Student: The target is the IprA winged helix-turn-helix domain-containing protein from Klebsiella: MNSQLRYSRHIYLRTQETSSIGLISINEAHKIIAEQQLWENVTRLLEYSSAKVYAHCFKVSKLSCYEIIVHQLIELNNEPEAIKNKITAANYILSRTFLSRSGVMRTLAKLKQLGAIQLHRGILVTMNQLPPSLKLSE

The starting nanobody, numbered sequentially along its chain, is: EVQLLESGGGEVQPGGSLRLSCAASGFTISMADMHWYRQAPGKQREWVSTIRYGGTLLKAESVKGRFTISRDNAKNTLYLQMSSLRAEDTAVYYCARNGGYGPYQLVWGQGTLVTVKP

Predicted starting complex, target first:
């Protein structure tokens, strides 16, 4: 019975040229797809759309682990005060990336050691002169 | 042009008090996170205290209960009230501003020397 995709409620489309567009309800669309045996076509559209999204994400996510952490720290630094006061830098990064906990913790510790960030009980207080690359030593 | 000018440093006896000031120009102090740092001779610059633009106060454990950060928005001035001073508090004290959106690097003042005589 699920005639509705959760994602489609938060996605919009934009034409690039003057276009004719047809609209139907989700329920009517599912009925037509079933009646005309179009589920394979829908599956291929999903595969295509997913591949395009993946390729875009892969292209923009070619950043090193360090660069990803830097981007997340900059994002965290720009969050509202209520969020900045409540979430540790480690947890912010871990909840928003696929990086390992150990890798994140080592990088944050090194940045703190270098004076590039200041943490207080794990909370990001300041950022200063983030190096363009980081060599972790053990 | 953003400028931070610290003042109020000087010599004080152990257990004494000082109030540091940081006059800000080129930006509105209440729209930025503001910080105090200090640097003792031969040591790295260390964070002391922060007031966020929305009023949250953060303090290093080493100064908790002894130092109080505050600001006067009408005078565009940041303060550090220091009490129960100890010899290890001897340092050059720096005012700093967080960049907020866009520039994230700290902007520093020139510093003011605090000396706690043994």
């Amino acid at each position: 019975m699920n005639s509705q995709l959760r994602y489609s409620r938060h996605i919009y489309l934009r034409t690039q040229e003057t276009s004719s567009i047809g609209l139907i309800s989700i329920n009517e669309a599912h009925k037509i797809i079933a009646e005309q045996q179009l589920w394979e076509n829908v599956t291929r559209l999903l595969e295509y759309s997913s591949a395009k999204v993946y390729a875009h994400c892969f292209k923009v996510s070619k950043l090193s682990c360090y660069e990803i952490i830097v981007h997340q720290l900059i994002e965290l630094n720009n969050e509202p005060e209520a969020i900045k006061n409540k979430i540790t830098a480690a947890n912010y990064i871990l909840s928003r990336t696929f990086l390992s906990r150990s890798g994140v913790m080592r990088t944050l510790a090194k940045l703190k050691q270098l004076g590039a960030i200041q943490l207080h009980r794990g909370i990001l207080v300041t950022m200063n002169q983030l190096p363009p690359s980081l060599k972790l030593s053990e | 042009e953003v400028q931070l000018l610290e003042s109020g440093g000087g010599e004080v006896q152990p257990g004494g008090s000082l109030r540091l000031s940081c006059a800000a120009s080129g930006f509105t102090i209440s729209m930025a996170d503001m910080h105090w740092y200090r640097q003792a001779p031969g040591k790295q610059r260390e964070w002391v205290s922060t007031i966020r633009y929305g009023g949250t106060l953060l303090k290093a454990e080493s100064v908790k209960g002894r130092f109080t950060i505050s600001r006067d928005n009408a005078k565009n001035t940041l303060y550090l009230q220091m009490s129960s001073l100890r010899a290890e508090d001897t340092a050059v004290y720096y005012c700093a501003r967080n960049g907020g959106y866009g520039p994230y690097q700290l902007v520093w003042g020139q510093g003011t020397l605090v000396t706690v005589k043994p």

Tutor: Every structure and binding outcome here comes from a computed prediction, not a measurement.

Student: The first step is Tyr53→Arg in the binder's CDR2, where tyrosine rests against target Glu81. Judge the variant: does binding drop?

Tutor: No, predicted binding climbs, and this becomes the template. Arg53 only grazes Glu81, though a positive charge may suit that acidic neighbour. Elsewhere, binder Tyr104 loses contact with target Leu130 but gains backbone hydrogen bonds to target Asn128 and Gln129, and binder Leu106's backbone bonds to Asn128, so the benefit may be indirect.

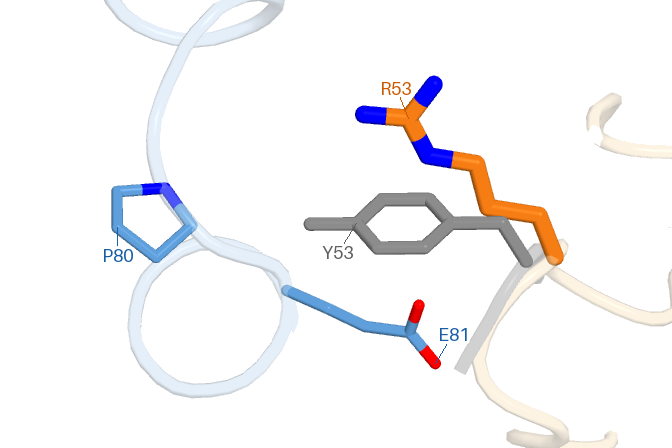
Tyr53→Arg, with the old side chain gray, the new one orange, and target Pro80 and Glu81 blue. Each close-up shows one of several predicted models, with close polar atoms joined by dashes; the description keeps to bonds found in a majority of the models.

Student: Binder Gln105, in CDR3, lies against target Gln129. What's the verdict on Gln105→Leu?

Tutor: Unfavourable, with far weaker predicted binding. No reliable pose emerges, so the new contacts are unknown. Perhaps a greasy side chain is a poor partner for the target's polar glutamine.

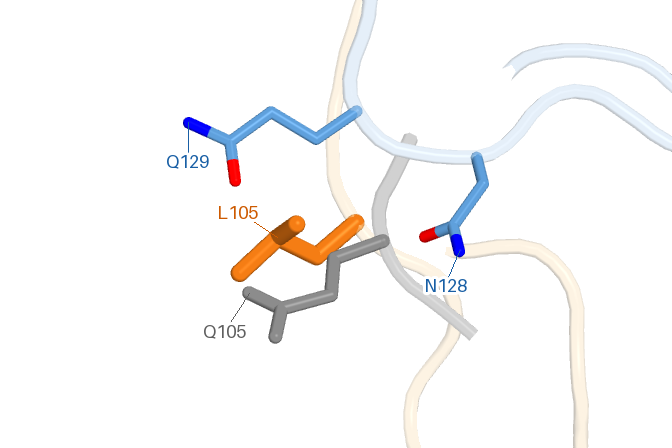
Gln105→Leu beside target Asn128 and Gln129.

Student: Besides its backbone bonds, binder Tyr104 touches target Ile74 and Met127. Is the Tyr104→Ile variant a stronger binder than the template?

Tutor: No, it is predicted to be weaker. Ile104 keeps the Met127 contact and the Gln129 bond and meets target Asn77, but loses Ile74 and the Asn128 bond. A short, branched side chain probably covers this hydrophobic patch less well than the ring.

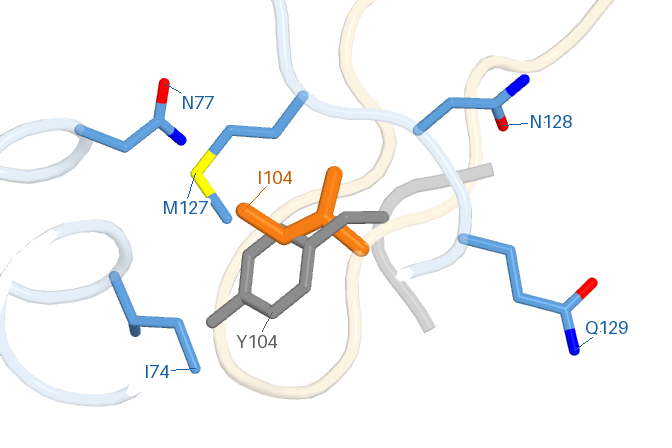
Tyr104→Ile with target Ile74, Asn77, Met127, Asn128 and Gln129.

Student: Binder Asp33 brushes target Lys84, and binder Thr56 hydrogen-bonds to target Glu81 and Asn85. Characterise the outcome of Asp33→Thr and Thr56→Asn together with Tyr104→Ile.

Tutor: Severely impaired binding is predicted, with no dependable placement. Ile104 alone costs less, which suggests further harm from losing Asp33's charge, Thr56's hydroxyl, or both.

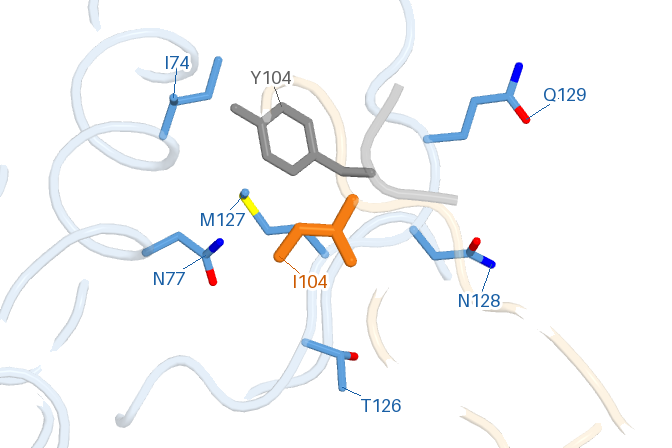
Tyr104→Ile, laid onto the template's pose, near target Ile74, Asn77 and Met127.

Student: In the binder's CDR3, Asn98 skims target Thr126, while Leu106 sits against target Thr126 and Asn128. What's the binding verdict on Asn98→Leu with Leu106→Thr?

Tutor: Unfavourable: much weaker predicted binding, and an uncertain pose. One mutation removes a polar amide and the other shortens a packing side chain, so either could be responsible.

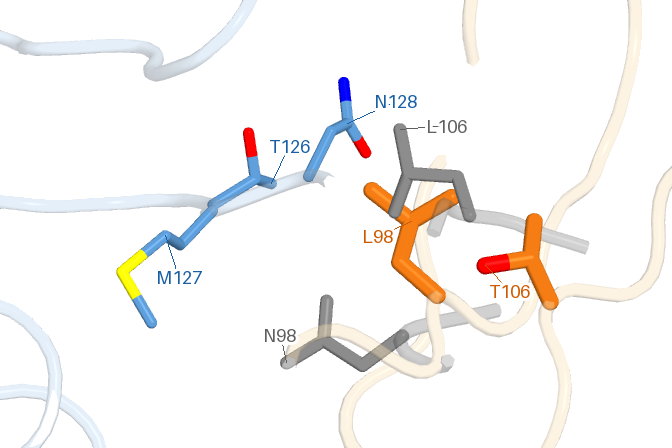
Leu106→Thr and Asn98→Leu with target Thr126, Met127 and Asn128.

Student: Binder Arg52 lies against target Glu81, near the similarly charged Lys84, and hydrogen-bonds to the target's Asn85 and Leu124 backbone. Judge Arg52→His: does binding drop?

Tutor: Yes, predicted binding drops steeply, and the nanobody has no clear placement. Histidine probably lacks the reach and the multiple donors needed to bridge the target's helix and strand. Those bonds seem to outweigh any repulsion from Lys84.

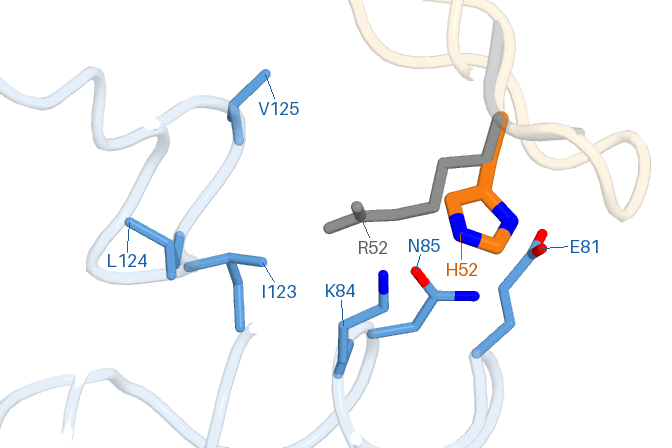
Arg52→His, laid onto the template's pose, near target Glu81, Lys84, Asn85 and Leu124.

Student: Binder Met31 and Ala32, in CDR1, make no lasting target contact, and binder Lys59's backbone bonds to target His120. What's the verdict on Met31→Asp, Ala32→Tyr and Lys59→Tyr?

Tutor: Favourable: predicted binding improves, and all three join Arg53 in the template. Tyr59 keeps the backbone bond, while Asp31 and Tyr32 find no steady partner. The contacts don't explain the gain, and no single mutation can take the credit.

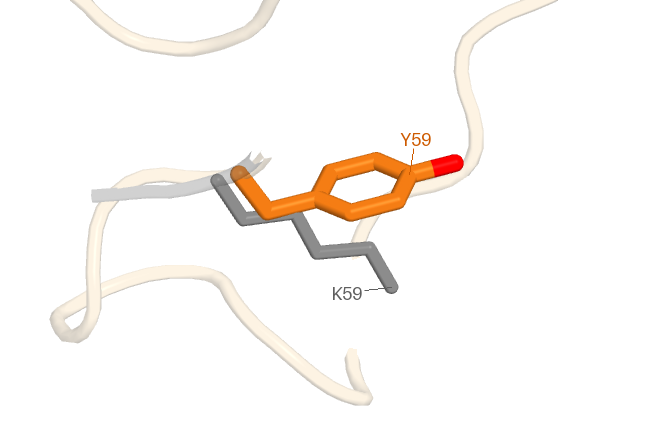
Lys59→Tyr, with no target residue close enough to be drawn.

Student: Binder Pro103 just reaches target Gln129, and binder Leu106 still rests on target Thr126 and Asn128. Does Pro103→Glu with Leu106→Phe make a stronger binder than the template?

Tutor: No, a far weaker one in the prediction, without a trustworthy pose. The ring may crowd the target's strand, or glutamate may unsettle the binder's loop.

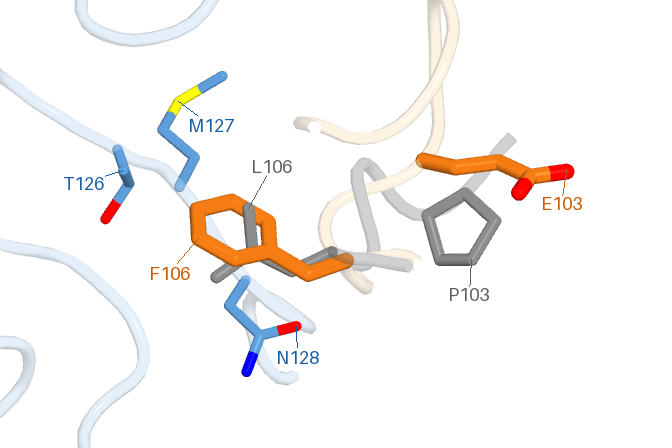
Leu106→Phe and Pro103→Glu, laid onto the template's pose, by target Thr126, Met127 and Asn128.

Student: The backbones of binder Gly54 and Tyr59 bond to target Glu81 and His120 respectively, and binder Thr56 bonds to target Glu81 and Asn85. Characterise Gly54→His, Thr56→Ser and Tyr59→Phe together.

Tutor: Greatly impaired predicted binding, with the arrangement unresolved. The CDR2 turn may need glycine's flexibility, and serine keeps threonine's hydroxyl but lacks its methyl for packing. Neither effect can be separated from the loss of Tyr59's hydroxyl.

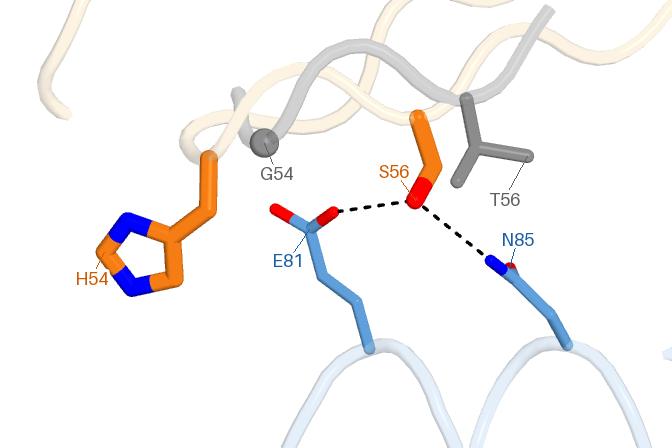
Thr56→Ser and Gly54→His beside target Glu81 and Asn85.

Student: Binder Arg52 bridges target Asn85 and Leu124, while binder Tyr104 and Leu106 cover target Ile74 and Thr126 through Asn128. What's the binding verdict on Arg52→Tyr, Tyr104→His and Leu106→Tyr?

Tutor: Unfavourable: computed binding is far weaker, and no pose is convincing. Disturbing the CDR2 and CDR3 contacts together may leave neither loop able to hold on.

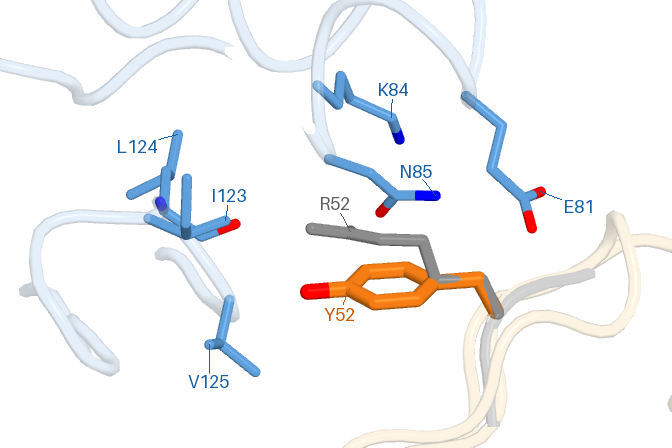
Arg52→Tyr, laid onto the template's pose, near target Glu81, Lys84, Asn85 and Leu124.

Student: Suppose binder Arg52 stays and only those two CDR3 packing residues change. With Tyr104→Val and Leu106→Tyr, does binding drop?

Tutor: Yes, it is predicted to drop sharply, again with no reliable placement. Valine may fall short of target Ile74, as isoleucine does, and tyrosine may be too bulky at position 106.

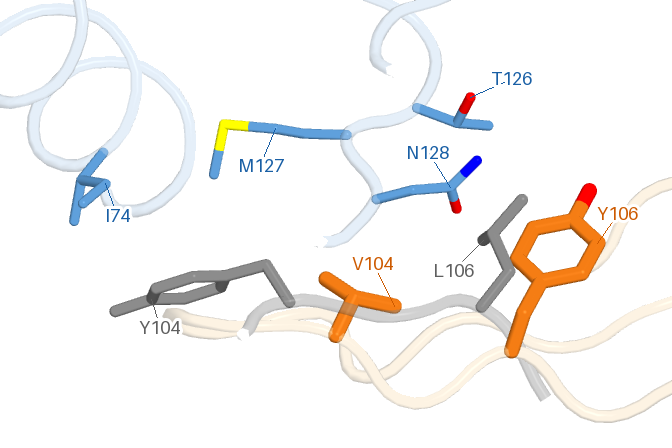
Tyr104→Val and Leu106→Tyr with target Ile74, Thr126, Met127 and Asn128.

Student: What's the verdict on Leu106→Thr alone? The leucine touches target Thr126 and Asn128, and its backbone bonds to the latter.

Tutor: Unfavourable, with much weaker modelled binding. Thr106 hydrogen-bonds to Asn128 but loses the packing. Binder Asn98 gains a bond to Thr126 as binder Tyr37 loses one, and binder Tyr104 settles against Asn128. These new contacts apparently cannot replace leucine's nonpolar fit.

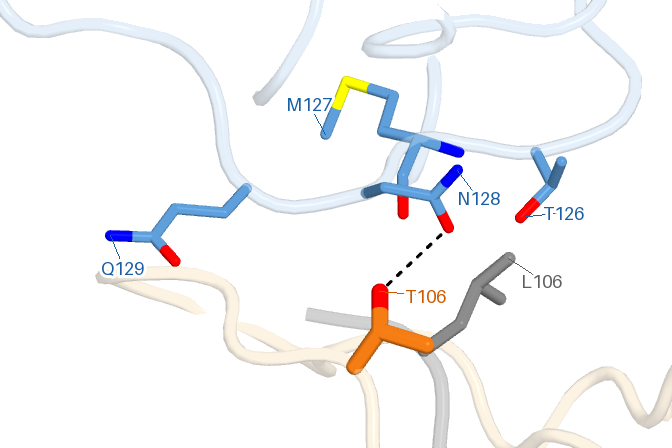
Leu106→Thr with target Thr126, Met127, Asn128 and Gln129.

Student: Take that same leucine, and binder Pro103 at the edge of target Gln129. Is a variant with Pro103→Ile and Leu106→Met stronger than the template?

Tutor: No, it is expected to be far weaker. Met106 still lies against target Thr126 and Asn128, though without the backbone bond, and Ile103 has no persistent contact. Such modest changes hardly explain so large a loss; leucine's branched shape or the loop's conformation may matter.

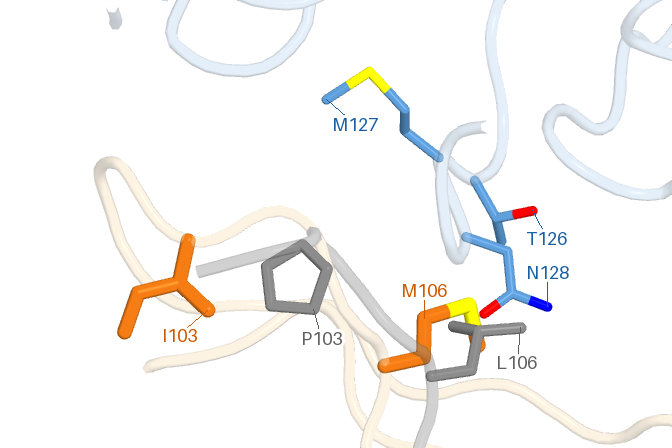
Leu106→Met and Pro103→Ile near target Thr126, Met127 and Asn128.

Student: Binder Leu58 leans on target Val125, and binder Tyr104 and Leu106 cover target Ile74 and Thr126 through Asn128. Characterise Leu58→Asn, Tyr104→Arg and Leu106→Phe.

Tutor: Heavily impaired binding in the prediction, with no settled pose. Two mutations put polar or charged groups at hydrophobic contacts and the third adds bulk, so each plausibly contributes.

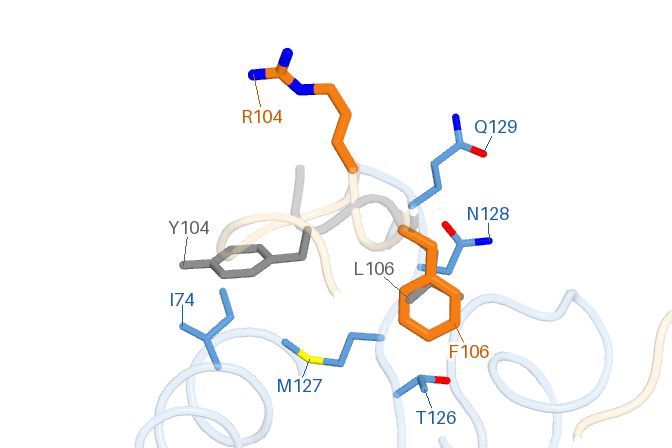
Tyr104→Arg and Leu106→Phe, laid onto the template's pose, near target Ile74, Thr126, Met127 and Asn128.

Student: Binder Arg52 bonds to target Asn85 and Leu124, and binder Gln105 touches target Gln129. What's the binding verdict on Arg52→Tyr with Gln105→His?

Tutor: Unfavourable: far weaker predicted binding, and the new contacts can't be read with confidence. Losing arginine's bridge could be enough, so this says little about His105 itself.

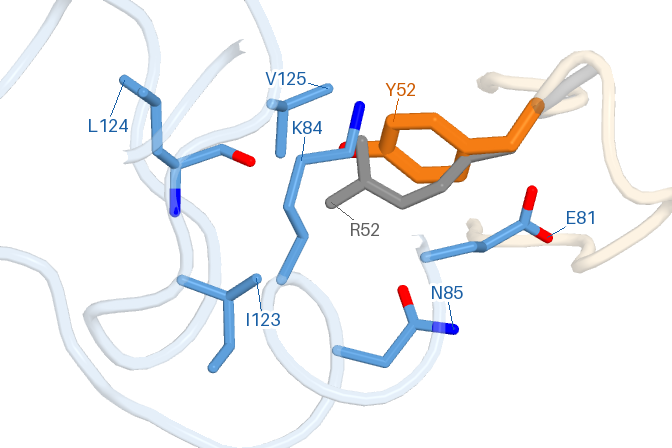
Arg52→Tyr, laid onto the template's pose, with target Glu81, Asn85, Leu124 and Val125.

Student: Binder Tyr32 has no steady partner, whereas binder Gln105 has target Gln129. Judge Tyr32→Ala with Gln105→Leu: does binding drop?

Tutor: Yes, modelled binding falls a long way, and the pose is uncertain. Leu105 alone does similar damage on an earlier template, making it the likelier cause.

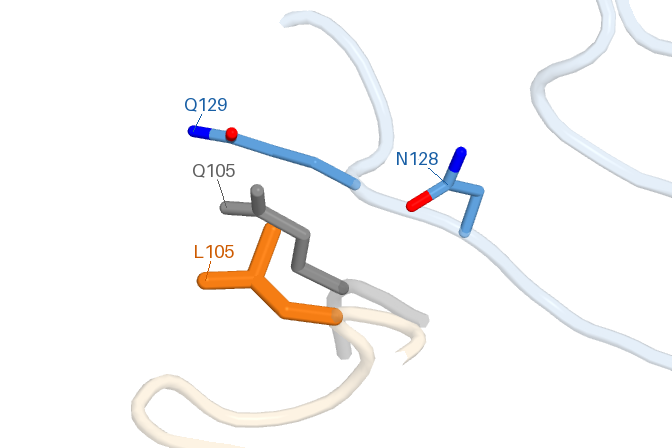
Gln105→Leu next to target Asn128 and Gln129.

Student: Along with its hydrogen bonds, binder Arg52 lies against target Glu81 and Lys84, and binder Gly55 grazes Glu81. What's the verdict on Arg52→Leu with Gly55→Ser?

Tutor: Unfavourable, with much weaker binding expected and no dependable pose. Leucine's side chain cannot hydrogen-bond, which fits a need for arginine here, although serine might also strain the turn.

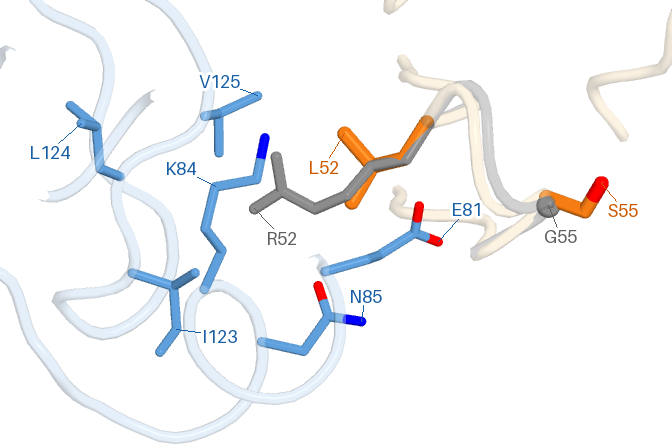
Arg52→Leu and Gly55→Ser, laid onto the template's pose, near target Glu81, Lys84, Asn85 and Leu124.

Student: Binder Leu58 rests on target Val125, and binder Pro103 brushes target Gln129. Is a variant with Leu58→Phe and Pro103→Asn stronger than the template?

Tutor: Yes, it is predicted to be stronger, and both mutations are kept. Phe58 touches target His120 as well as Val125, while Asn103 has no steady partner. Binder Gln44 gains a bond to target Leu114's backbone, binder Trp47 trades His120 for target Thr126, and binder Asp33 nears the similarly charged target Glu81. Binder Tyr59 loses its His120 bond, and binder Glu61 its salt bridge to target Arg121. The broader ring may cover the strands better, but removing proline could also help CDR3 settle.

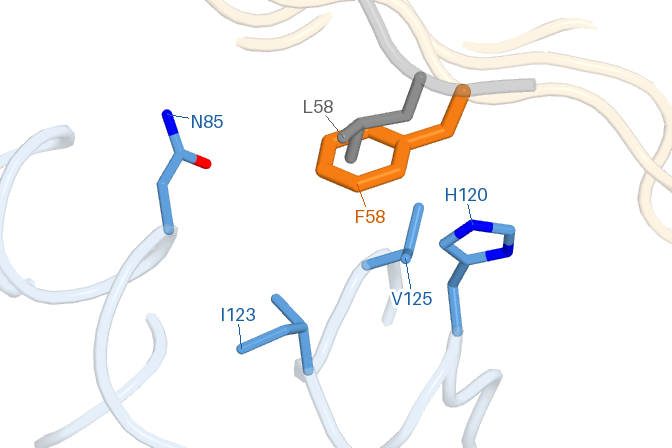
Leu58→Phe with target Asn85, His120, Ile123 and Val125.

Student: Which design comes out best overall?

Tutor: The one carrying Met31→Asp, Ala32→Tyr, Tyr53→Arg, Leu58→Phe, Lys59→Tyr and Pro103→Asn: EVQLLESGGGEVQPGGSLRLSCAASGFTISDYDMHWYRQAPGKQREWVSTIRRGGTLFYAESVKGRFTISRDNAKNTLYLQMSSLRAEDTAVYYCARNGGYGNYQLVWGQGTLVTVKP

Its predicted binding is far better than the start's, with moderate confidence in the modelled interface.

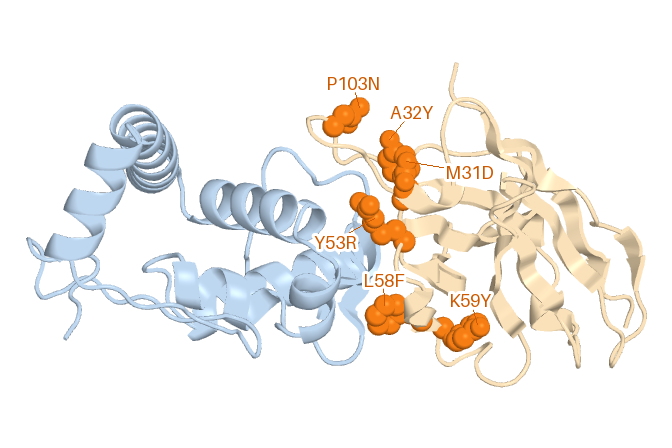
The whole final complex, with the target pale blue, the binder pale orange, and side chains that differ from the start as orange spheres.

Student: What does this target want from a binder?

Tutor: At the target's helix, the predictions favour hydrogen bonding. Binder Arg52 is long enough to link target Asn85 to the Leu124 backbone, and binder Thr56 and Gly54 engage target Glu81, though neither of those two is varied alone.

Along the target's strands and the adjoining loop, they favour well-fitted packing: an aromatic Tyr104 on the binder against target Ile74 and Met127, and binder Leu106 against target Asn128, with polar Gln105 between them. Binder Phe58 covers target His120 and Val125, supported by the unchanged framework residues Trp47 and Tyr37 at target Thr126.

The predictions argue against replacing binder Arg52 or Leu106, shrinking Tyr104, or putting leucine at 105. The favoured variants keep those residues and differ mostly at the rim of the interface or beyond it.